Researcher: A phenylalanine juts from a helix of our target, the CRISPR type III-B protein Cmr5 from Methanosarcinales, with greasy and charged side chains around it.

The target sequence is: MQNLDYLCMKYGQDIPKAKGDENLITKARGVLQENGPYALFLFLEENKKKDSDIASNTCKSLLKLINEKELKPFMNLPQEDKSMKELTDCLIEVSKDIDKLFLFKKIMEQTLLYARYYAKALPESGDKS

The starting 63-residue minibinder is: SIIIFDFKSAEELIEYFQENYRKFKEIVYELYNNGILTARFARDLLRDMIEFFAERIIELEKQ

Predicted structure:
């Protein structure tokens, strides 16, 4: 059985590919903390429209995390890829249950914290060191 | 969250917090006892909910 701190670390490490990715990760965590999970995914979608690879990786990793076996009893979400509409509907439903909202928000905050720390350790622009 | 904006008074928010924190604590303890949460993760969850509601209650009382 995998605990959530380990899962947050695992998926957080998958998010950045270069040191410069720290900037978007830091902004994303700030949006999450101030405005919640729904605002986070809106922020990420806006950045995906601008061809941000890090925004796309962040979405992918967070969606994989919430579909982990350990989290499914709390989220009750399908395991297939979701359209933006389906994701938005799920996030609205999570936001109606304060217990799920706080758990979901904390999991994502911790994941982005690990992502930020890992990005700081990466070489700049993906160059070989 | 959208839920918090529905409260008009600190008294309403305190009652909502008391009811929901008891439920949340039971969930967090169950997850901790089943090995899904570490002790630190569980403590941080409970603290975060308390701090969130405390800040909102104080703000509503100030008007």
């Amino acid at each position: 059985m995998q605990n959530l701190d380990y899962l947050c670390m695992k998926y957080g490490q998958d998010i950045p590919k270069a040191k410069g990715d720290e900037n978007l990760i830091t902004k994303a965590r700030g949006v999450l903390q101030e405005n919640g999970p729904y605002a986070l995914f809106l922020f990420l979608e806006e950045n995906k429209k601008k061809d941000s690879d890090i925004a796309s990786n962040t979405c992918k990793s967070l969606l994989k995390l919430i579909n982990e076996k350990e989290l499914k009893p709390f989220m009750n979400l399908p395991q297939e890829d979701k359209s933006m509409k389906e994701l938005t509907d799920c996030l609205i439903e999570v936001s109606k249950d304060i217990d799920k909202l706080f758990l979901f928000k904390k999991i994502m905050e911790q994941t982005l914290l690990y992502a930020r720390y890992y990005a700081k350790a990466l070489p700049e622009s993906g160059d070989k060191s | 969250s959208i839920i918090i904006f529905d409260f008009k008074s600190a008294e309403e928010l305190i009652e909502y917090f008391q009811e929901n924190y008891r439920k949340f604590k039971e969930i967090v303890y169950e997850l901790y006892n089943n090995g899904i949460l570490t002790a630190r993760f569980a403590r941080d969850l409970l603290r975060d909910m308390i701090e969130f509601f405390a800040e909102r209650i104080i703000e509503l009382e100030k008007q």

How do they meet?

Modeller: All structures and binding outcomes here are predictions from modelled complexes, not measurements. That phenylalanine is target Phe102, and binder Phe24, Met49 and Phe52 gather around it. A binder loop and Phe41 cover target Leu4. Each round mutates the template, the best binder so far.

Researcher: What does Phe24His/Ile36Asn/Thr38Trp/Asp48Tyr do?

Modeller: It gives a poorer predicted binder, with no reliable pose to inspect. In the template, Phe24 and Ile36 lie against target Phe102 and Leu4, and Asp48 pairs with target Lys106. Adding polarity at greasy contacts while removing that charge may be costly.

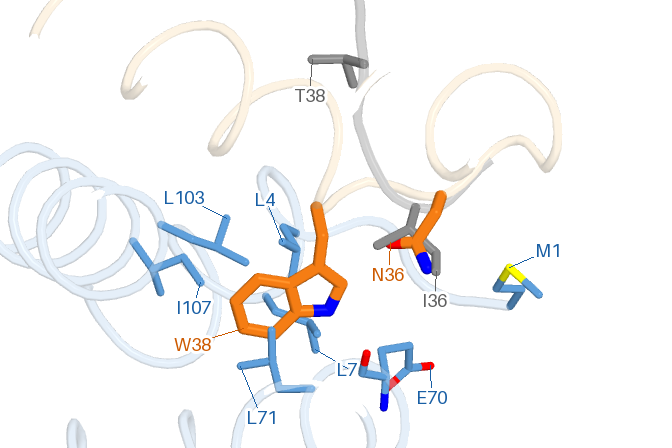
Thr38Trp and Ile36Asn, overlaid on the template's pose near target Leu4 and Glu70, with old side chains gray, new ones orange and target residues blue. These views use one predicted model apiece and draw its polar contacts as dashes; the text counts only contacts that most of the models share.

Researcher: And Thr38Tyr/Leu45Met/Met49Ile/Phe52Ala?

Modeller: Also a poorer predicted binder, and its placement is uncertain. On the binder's second helix, Met49 and Phe52 cover target Phe102, while Leu45 meets target Leu103. Alanine at 52 probably gives up useful cover, though the mutations cannot be separated.

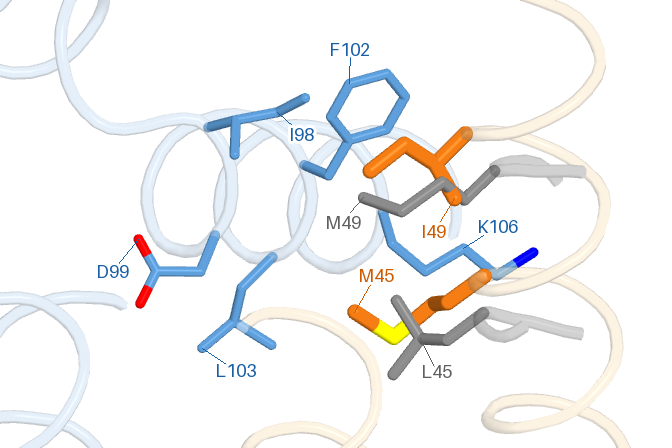
Leu45Met and Met49Ile near target Phe102, Leu103 and Lys106.

Researcher: What about Phe24Thr/Ile27Lys/Leu45Ala/Asp48Ser?

Modeller: The result is a poorer predicted binder with no dependable pose. Lysine could in principle pair with target Asp99, which Ile27 touches. But Phe24 and Leu45 shrink and the partner for target Lys106 disappears, plausibly outweighing any gain.

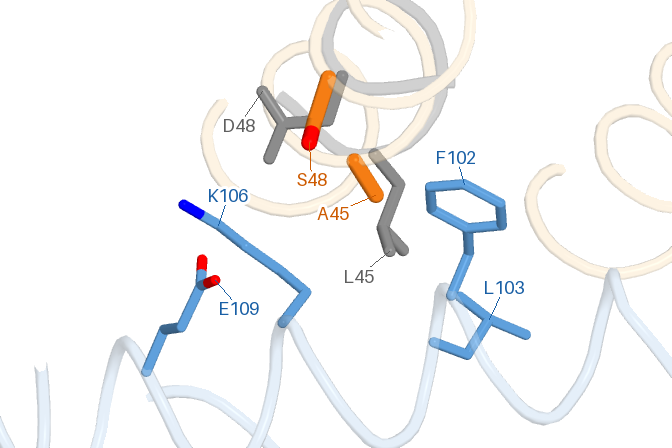
Leu45Ala and Asp48Ser near target Leu103 and Lys106.

Researcher: How does Leu37Tyr/Leu45Glu/Asp48Glu fare?

Modeller: It is a poorer predicted binder, without a settled pose. Leu37 rests on target Leu4, and Leu45 on target Leu103 and Lys106. Glutamate at 45 might suit the lysine, but burying a charge against leucine is usually expensive.

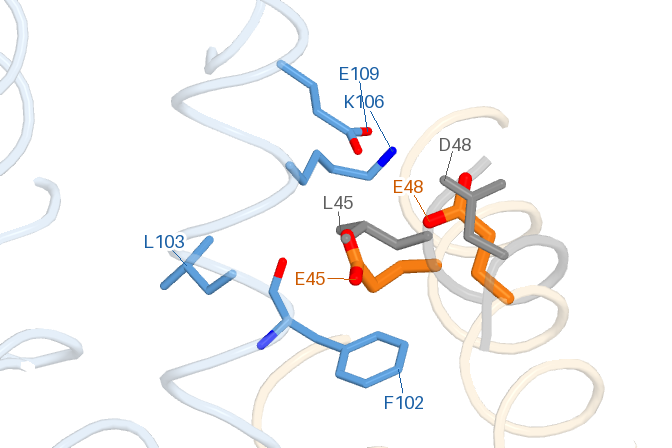
Leu45Glu and Asp48Glu near target Leu103, Lys106 and Glu109.

Researcher: Take Asn20Gln/Phe24Met/Leu45Ala.

Modeller: That makes a poorer predicted binder, whose position is unresolved. Asn20, on the first helix, touches target Ile98. Glutamine keeps its polarity and methionine keeps position 24 greasy, so I suspect the packing that alanine surrenders at 45.

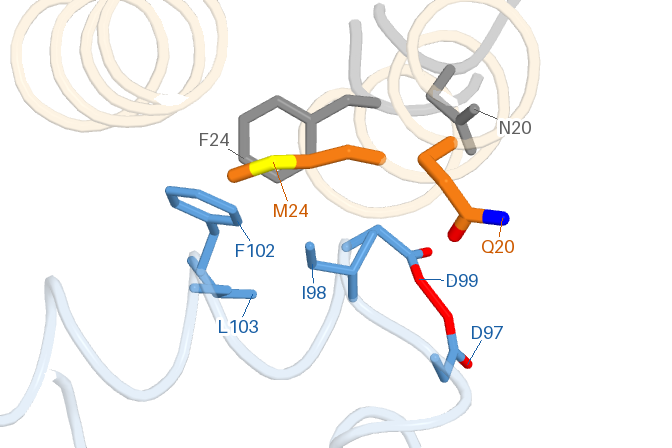
Phe24Met and Asn20Gln near target Ile98, Asp99 and Phe102.

Researcher: And Leu31Lys/Leu45Ile/Asp48Asn?

Modeller: A poorer predicted binder, with no trustworthy pose. Leu31 leans on target Phe74 in the template. Asparagine cannot keep the salt bridge to target Lys106, and isoleucine branches closer to the backbone than leucine, so it may fit differently.

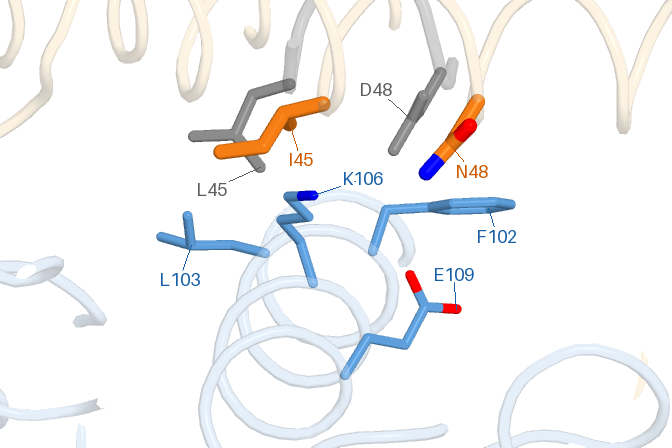
Leu45Ile and Asp48Asn near target Leu103 and Lys106.

Researcher: What comes of Ile4Val/Leu13Ala/Leu31Arg/Glu51Asp?

Modeller: This is a better predicted binder and becomes the template. Arg31 keeps leucine's contact with target Phe74 and adds a salt bridge to target Asp99. Binder Val4 meets target Ser95 and Lys96, where isoleucine had no steady contact. Positions 13 and 51 stay off the interface. Those gains apparently outweigh losing the Asn20 contact and the Asp48 salt bridge, but no mutation is isolated.

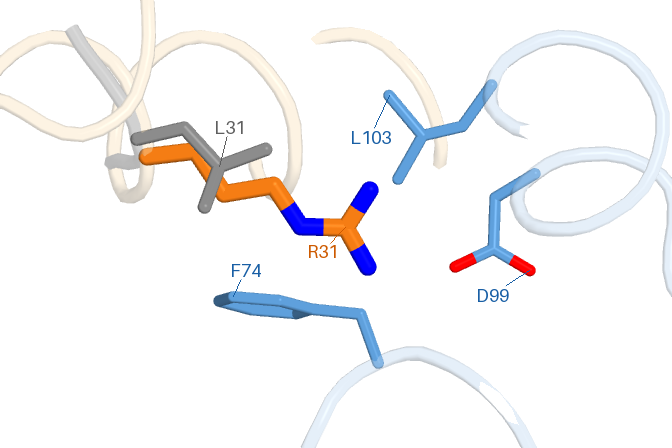
Leu31Arg near target Phe74, Asp99 and Leu103.

Researcher: What about Phe24Lys/Ile36His/Arg40His/Asp44Tyr?

Modeller: It is a much poorer predicted binder, and cannot be placed with confidence. In this template, Arg40 pairs with target Asp5 and Asp44 with target Lys106. Both positions lose their dependable charge, while positions 24 and 36 turn polar, which together could explain the drop.

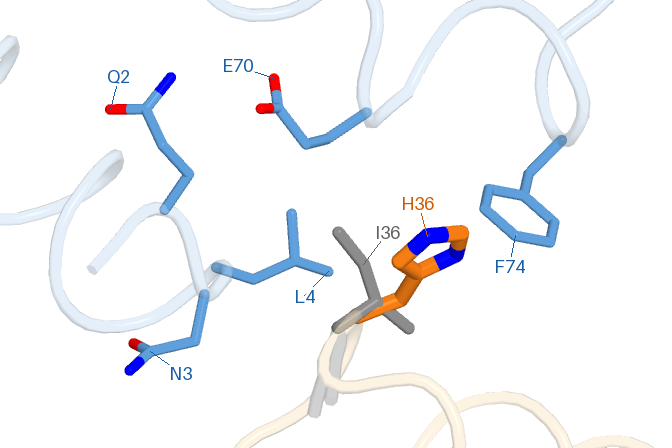
Ile36His, overlaid on the template's pose near target Leu4, Glu70 and Phe74.

Researcher: And Tyr16Trp/Ile27His/Arg31Gln, all on the first helix?

Modeller: They yield a poorer predicted binder of uncertain pose. Tyr16 only grazes target Ile98, whereas Ile27 and Arg31 both meet target Asp99. The new side chains offer less hydrophobic surface at 27 and no charge at 31, and either might matter.

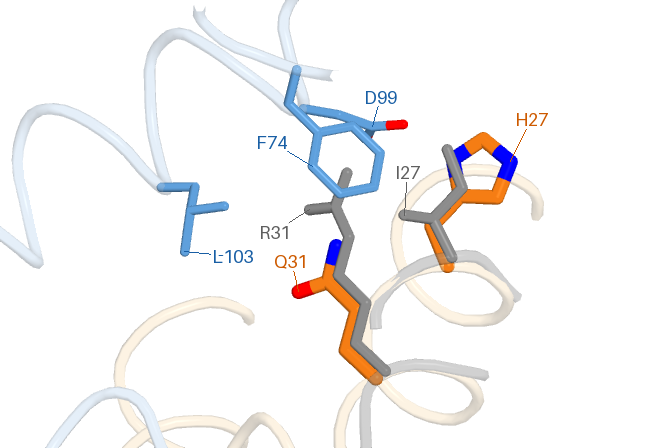
Arg31Gln and Ile27His near target Phe74, Asp99 and Leu103.

Researcher: How about Phe41Trp/Leu45Trp/Phe53Leu?

Modeller: A poorer predicted binder, with no clear pose. Phe41 already nestles among target Leu4, Cys8, Ile107 and Gln110, with Leu45 one helical turn away. Two tryptophans may crowd that space, while leucine at 53 offers target Ile98 less surface.

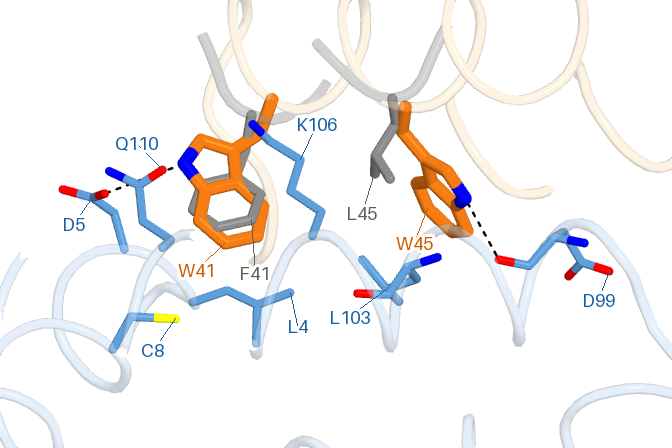
Phe41Trp and Leu45Trp near target Leu4, Cys8, Leu103 and Lys106.

Researcher: What does Phe24Ile/Arg31Lys/Phe52Leu give?

Modeller: A far poorer predicted binder, lacking a credible pose. Both rings flanking target Phe102 go at once, and lysine may not reproduce arginine's reach across target Phe74 and Asp99. Keeping the general chemical class apparently isn't enough.

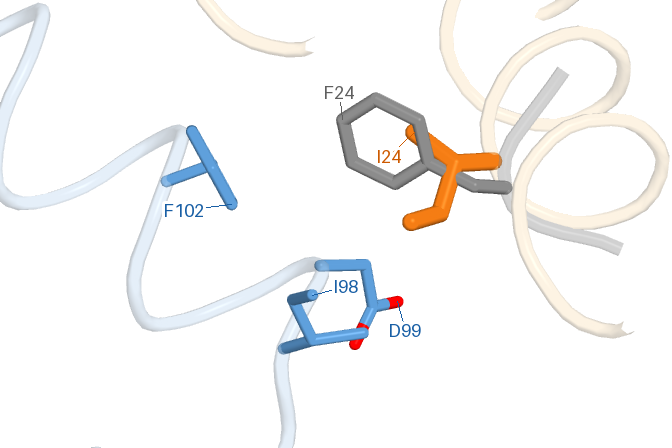
Phe24Ile near target Ile98, Asp99 and Phe102.

Researcher: And Leu37Asn/Arg40Lys/Phe41His/Asp48Arg?

Modeller: This one is a much poorer predicted binder, its placement unreliable. Leu37 and Phe41 cover target Leu4, and polar replacements probably suit that greasy surface badly. Arginine at 48 could favor target Glu109, but Lys106 is close too.

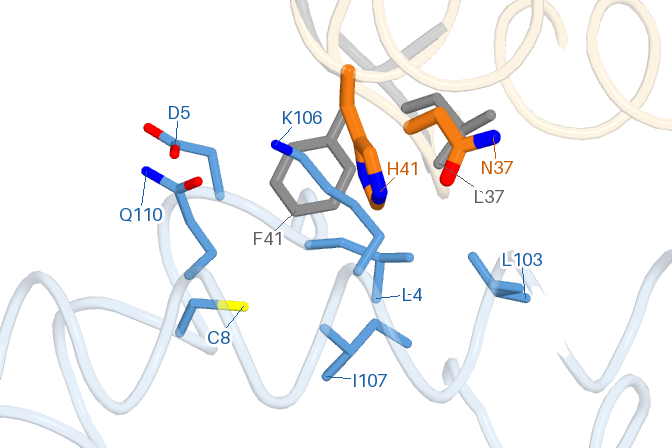
Phe41His and Leu37Asn, overlaid on the template's pose near target Leu4, Cys8 and Ile107.

Researcher: What happens with Val4Ala/Phe24Met/Asp44Met/Phe52Asn?

Modeller: It is a comparable predicted binder, and the template stays. Ala4 loses its contacts, and Met24 keeps target Asp99 but lets go of Phe102, which Asn52 still touches. Met44 trades its salt bridge for packing on target Lys106 and Gln110. Elsewhere, Asn20 regains target Ile98 and Asp48 pairs with target Lys105, perhaps compensating. So neither phenylalanine is indispensable.

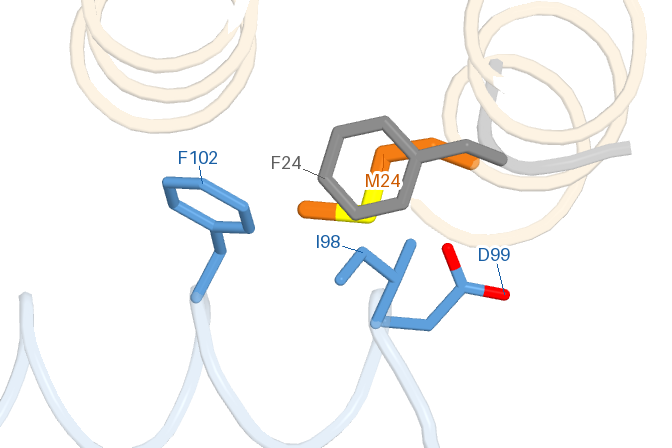
Phe24Met near target Ile98, Asp99 and Phe102.

Researcher: And Phe24Val/Ile36Val/Arg40His?

Modeller: Here we get a far poorer predicted binder, with no firm pose. Valine at 24 has little reach toward target Phe102, and histidine is a weak substitute in the salt bridge to target Asp5. Ile36's hydrogen bond to target Leu4 uses backbone atoms, so valine could keep it.

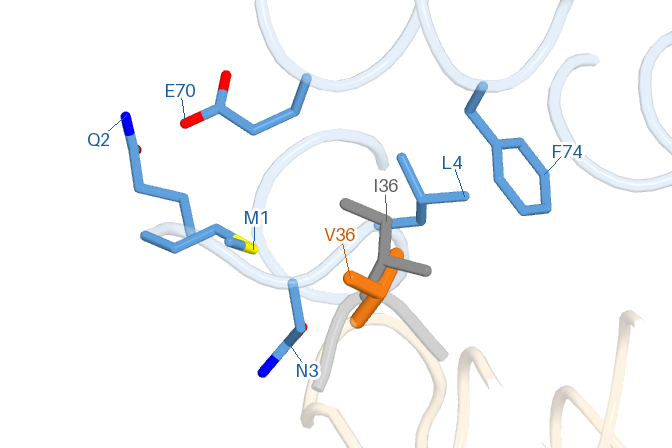
Ile36Val near target Met1, Leu4 and Phe74.

Researcher: What about Ile2Gln/Tyr16Trp/Leu37Tyr/Arg40Asn?

Modeller: The outcome is a poorer predicted binder. Trp16 settles on target Ile98, and Tyr37 keeps target Leu4 while adding Leu103. However, binder Gln2 loses isoleucine's packing on target Leu101 and Phe102, Asn40 drops the salt bridge to target Asp5, and Phe41 shifts off target Cys8 toward Leu103. The losses seem to dominate.

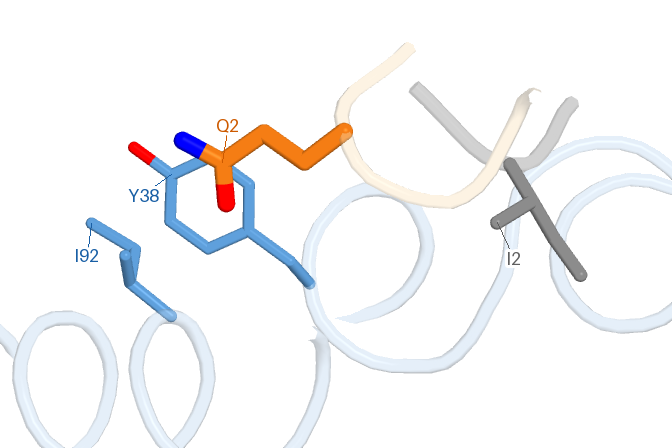
Ile2Gln near target Tyr38 and Ile92, with the template overlaid on the new pose.

Researcher: How does Ile27Phe/Ile36Val/Asp44Glu turn out?

Modeller: It is a much better predicted binder, and the new template. Phe27 keeps target Asp99 and also reaches Leu103. Val36 retains the backbone bond to target Leu4 and now touches Met1 and Phe74 instead of Glu70. Glu44 preserves the pairing with target Lys106. At the binder's N-terminus, Ile2 gains target Ile92 and Ser95, and Ile3 forms a backbone bond to Ser95, although Val4 leaves that serine and Arg31 loses its salt bridge. Broader packing probably helps, but credit is shared: Ile36Val also appeared in a much poorer predicted binder.

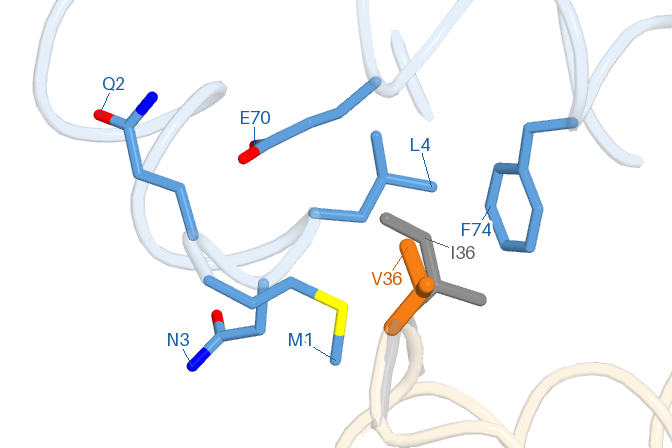
Ile36Val beside target Met1, Leu4, Glu70 and Phe74.

Researcher: Which design is best overall?

Modeller: That one, a far better predicted binder than the start, with a confidently modelled interface. It carries Ile4Val/Leu13Ala/Ile27Phe/Leu31Arg/Ile36Val/Asp44Glu/Glu51Asp.

Its sequence is: SIIVFDFKSAEEAIEYFQENYRKFKEFVYERYNNGVLTARFARELLRDMIDFFAERIIELEKQ

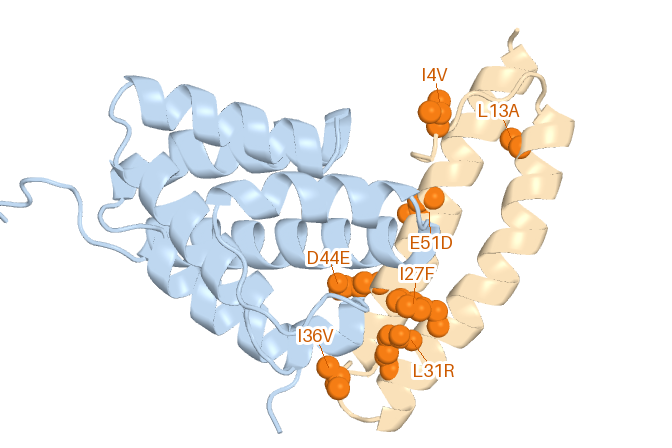
The final complex, target pale blue and binder pale orange, with side chains that differ from the start as orange spheres.

Researcher: So what does this target want?

Modeller: The predictions favor hydrophobic cover of two patches. Target Ile98, Phe102 and Leu103 take binder Phe24, Phe27, Leu45, Met49, Phe52 and Phe53. The patch around target Leu4 takes Val36, Leu37 and Phe41. Backbone hydrogen bonds from binder positions 3 and 36 secure the edges.

They also favor Arg40 opposite target Asp5, an acid at 44 opposite target Lys106, and Arg31, which ends up lying on target Phe74 and hydrogen bonding to its backbone. Methionine at 24 and 44 and asparagine at 52 are tolerated together.

They argue against small or charged residues at 24, and against replacing Arg40, Phe41 or Leu45, since every variant doing so is a poorer predicted binder. Because mutations always come in groups, these preferences remain inferences.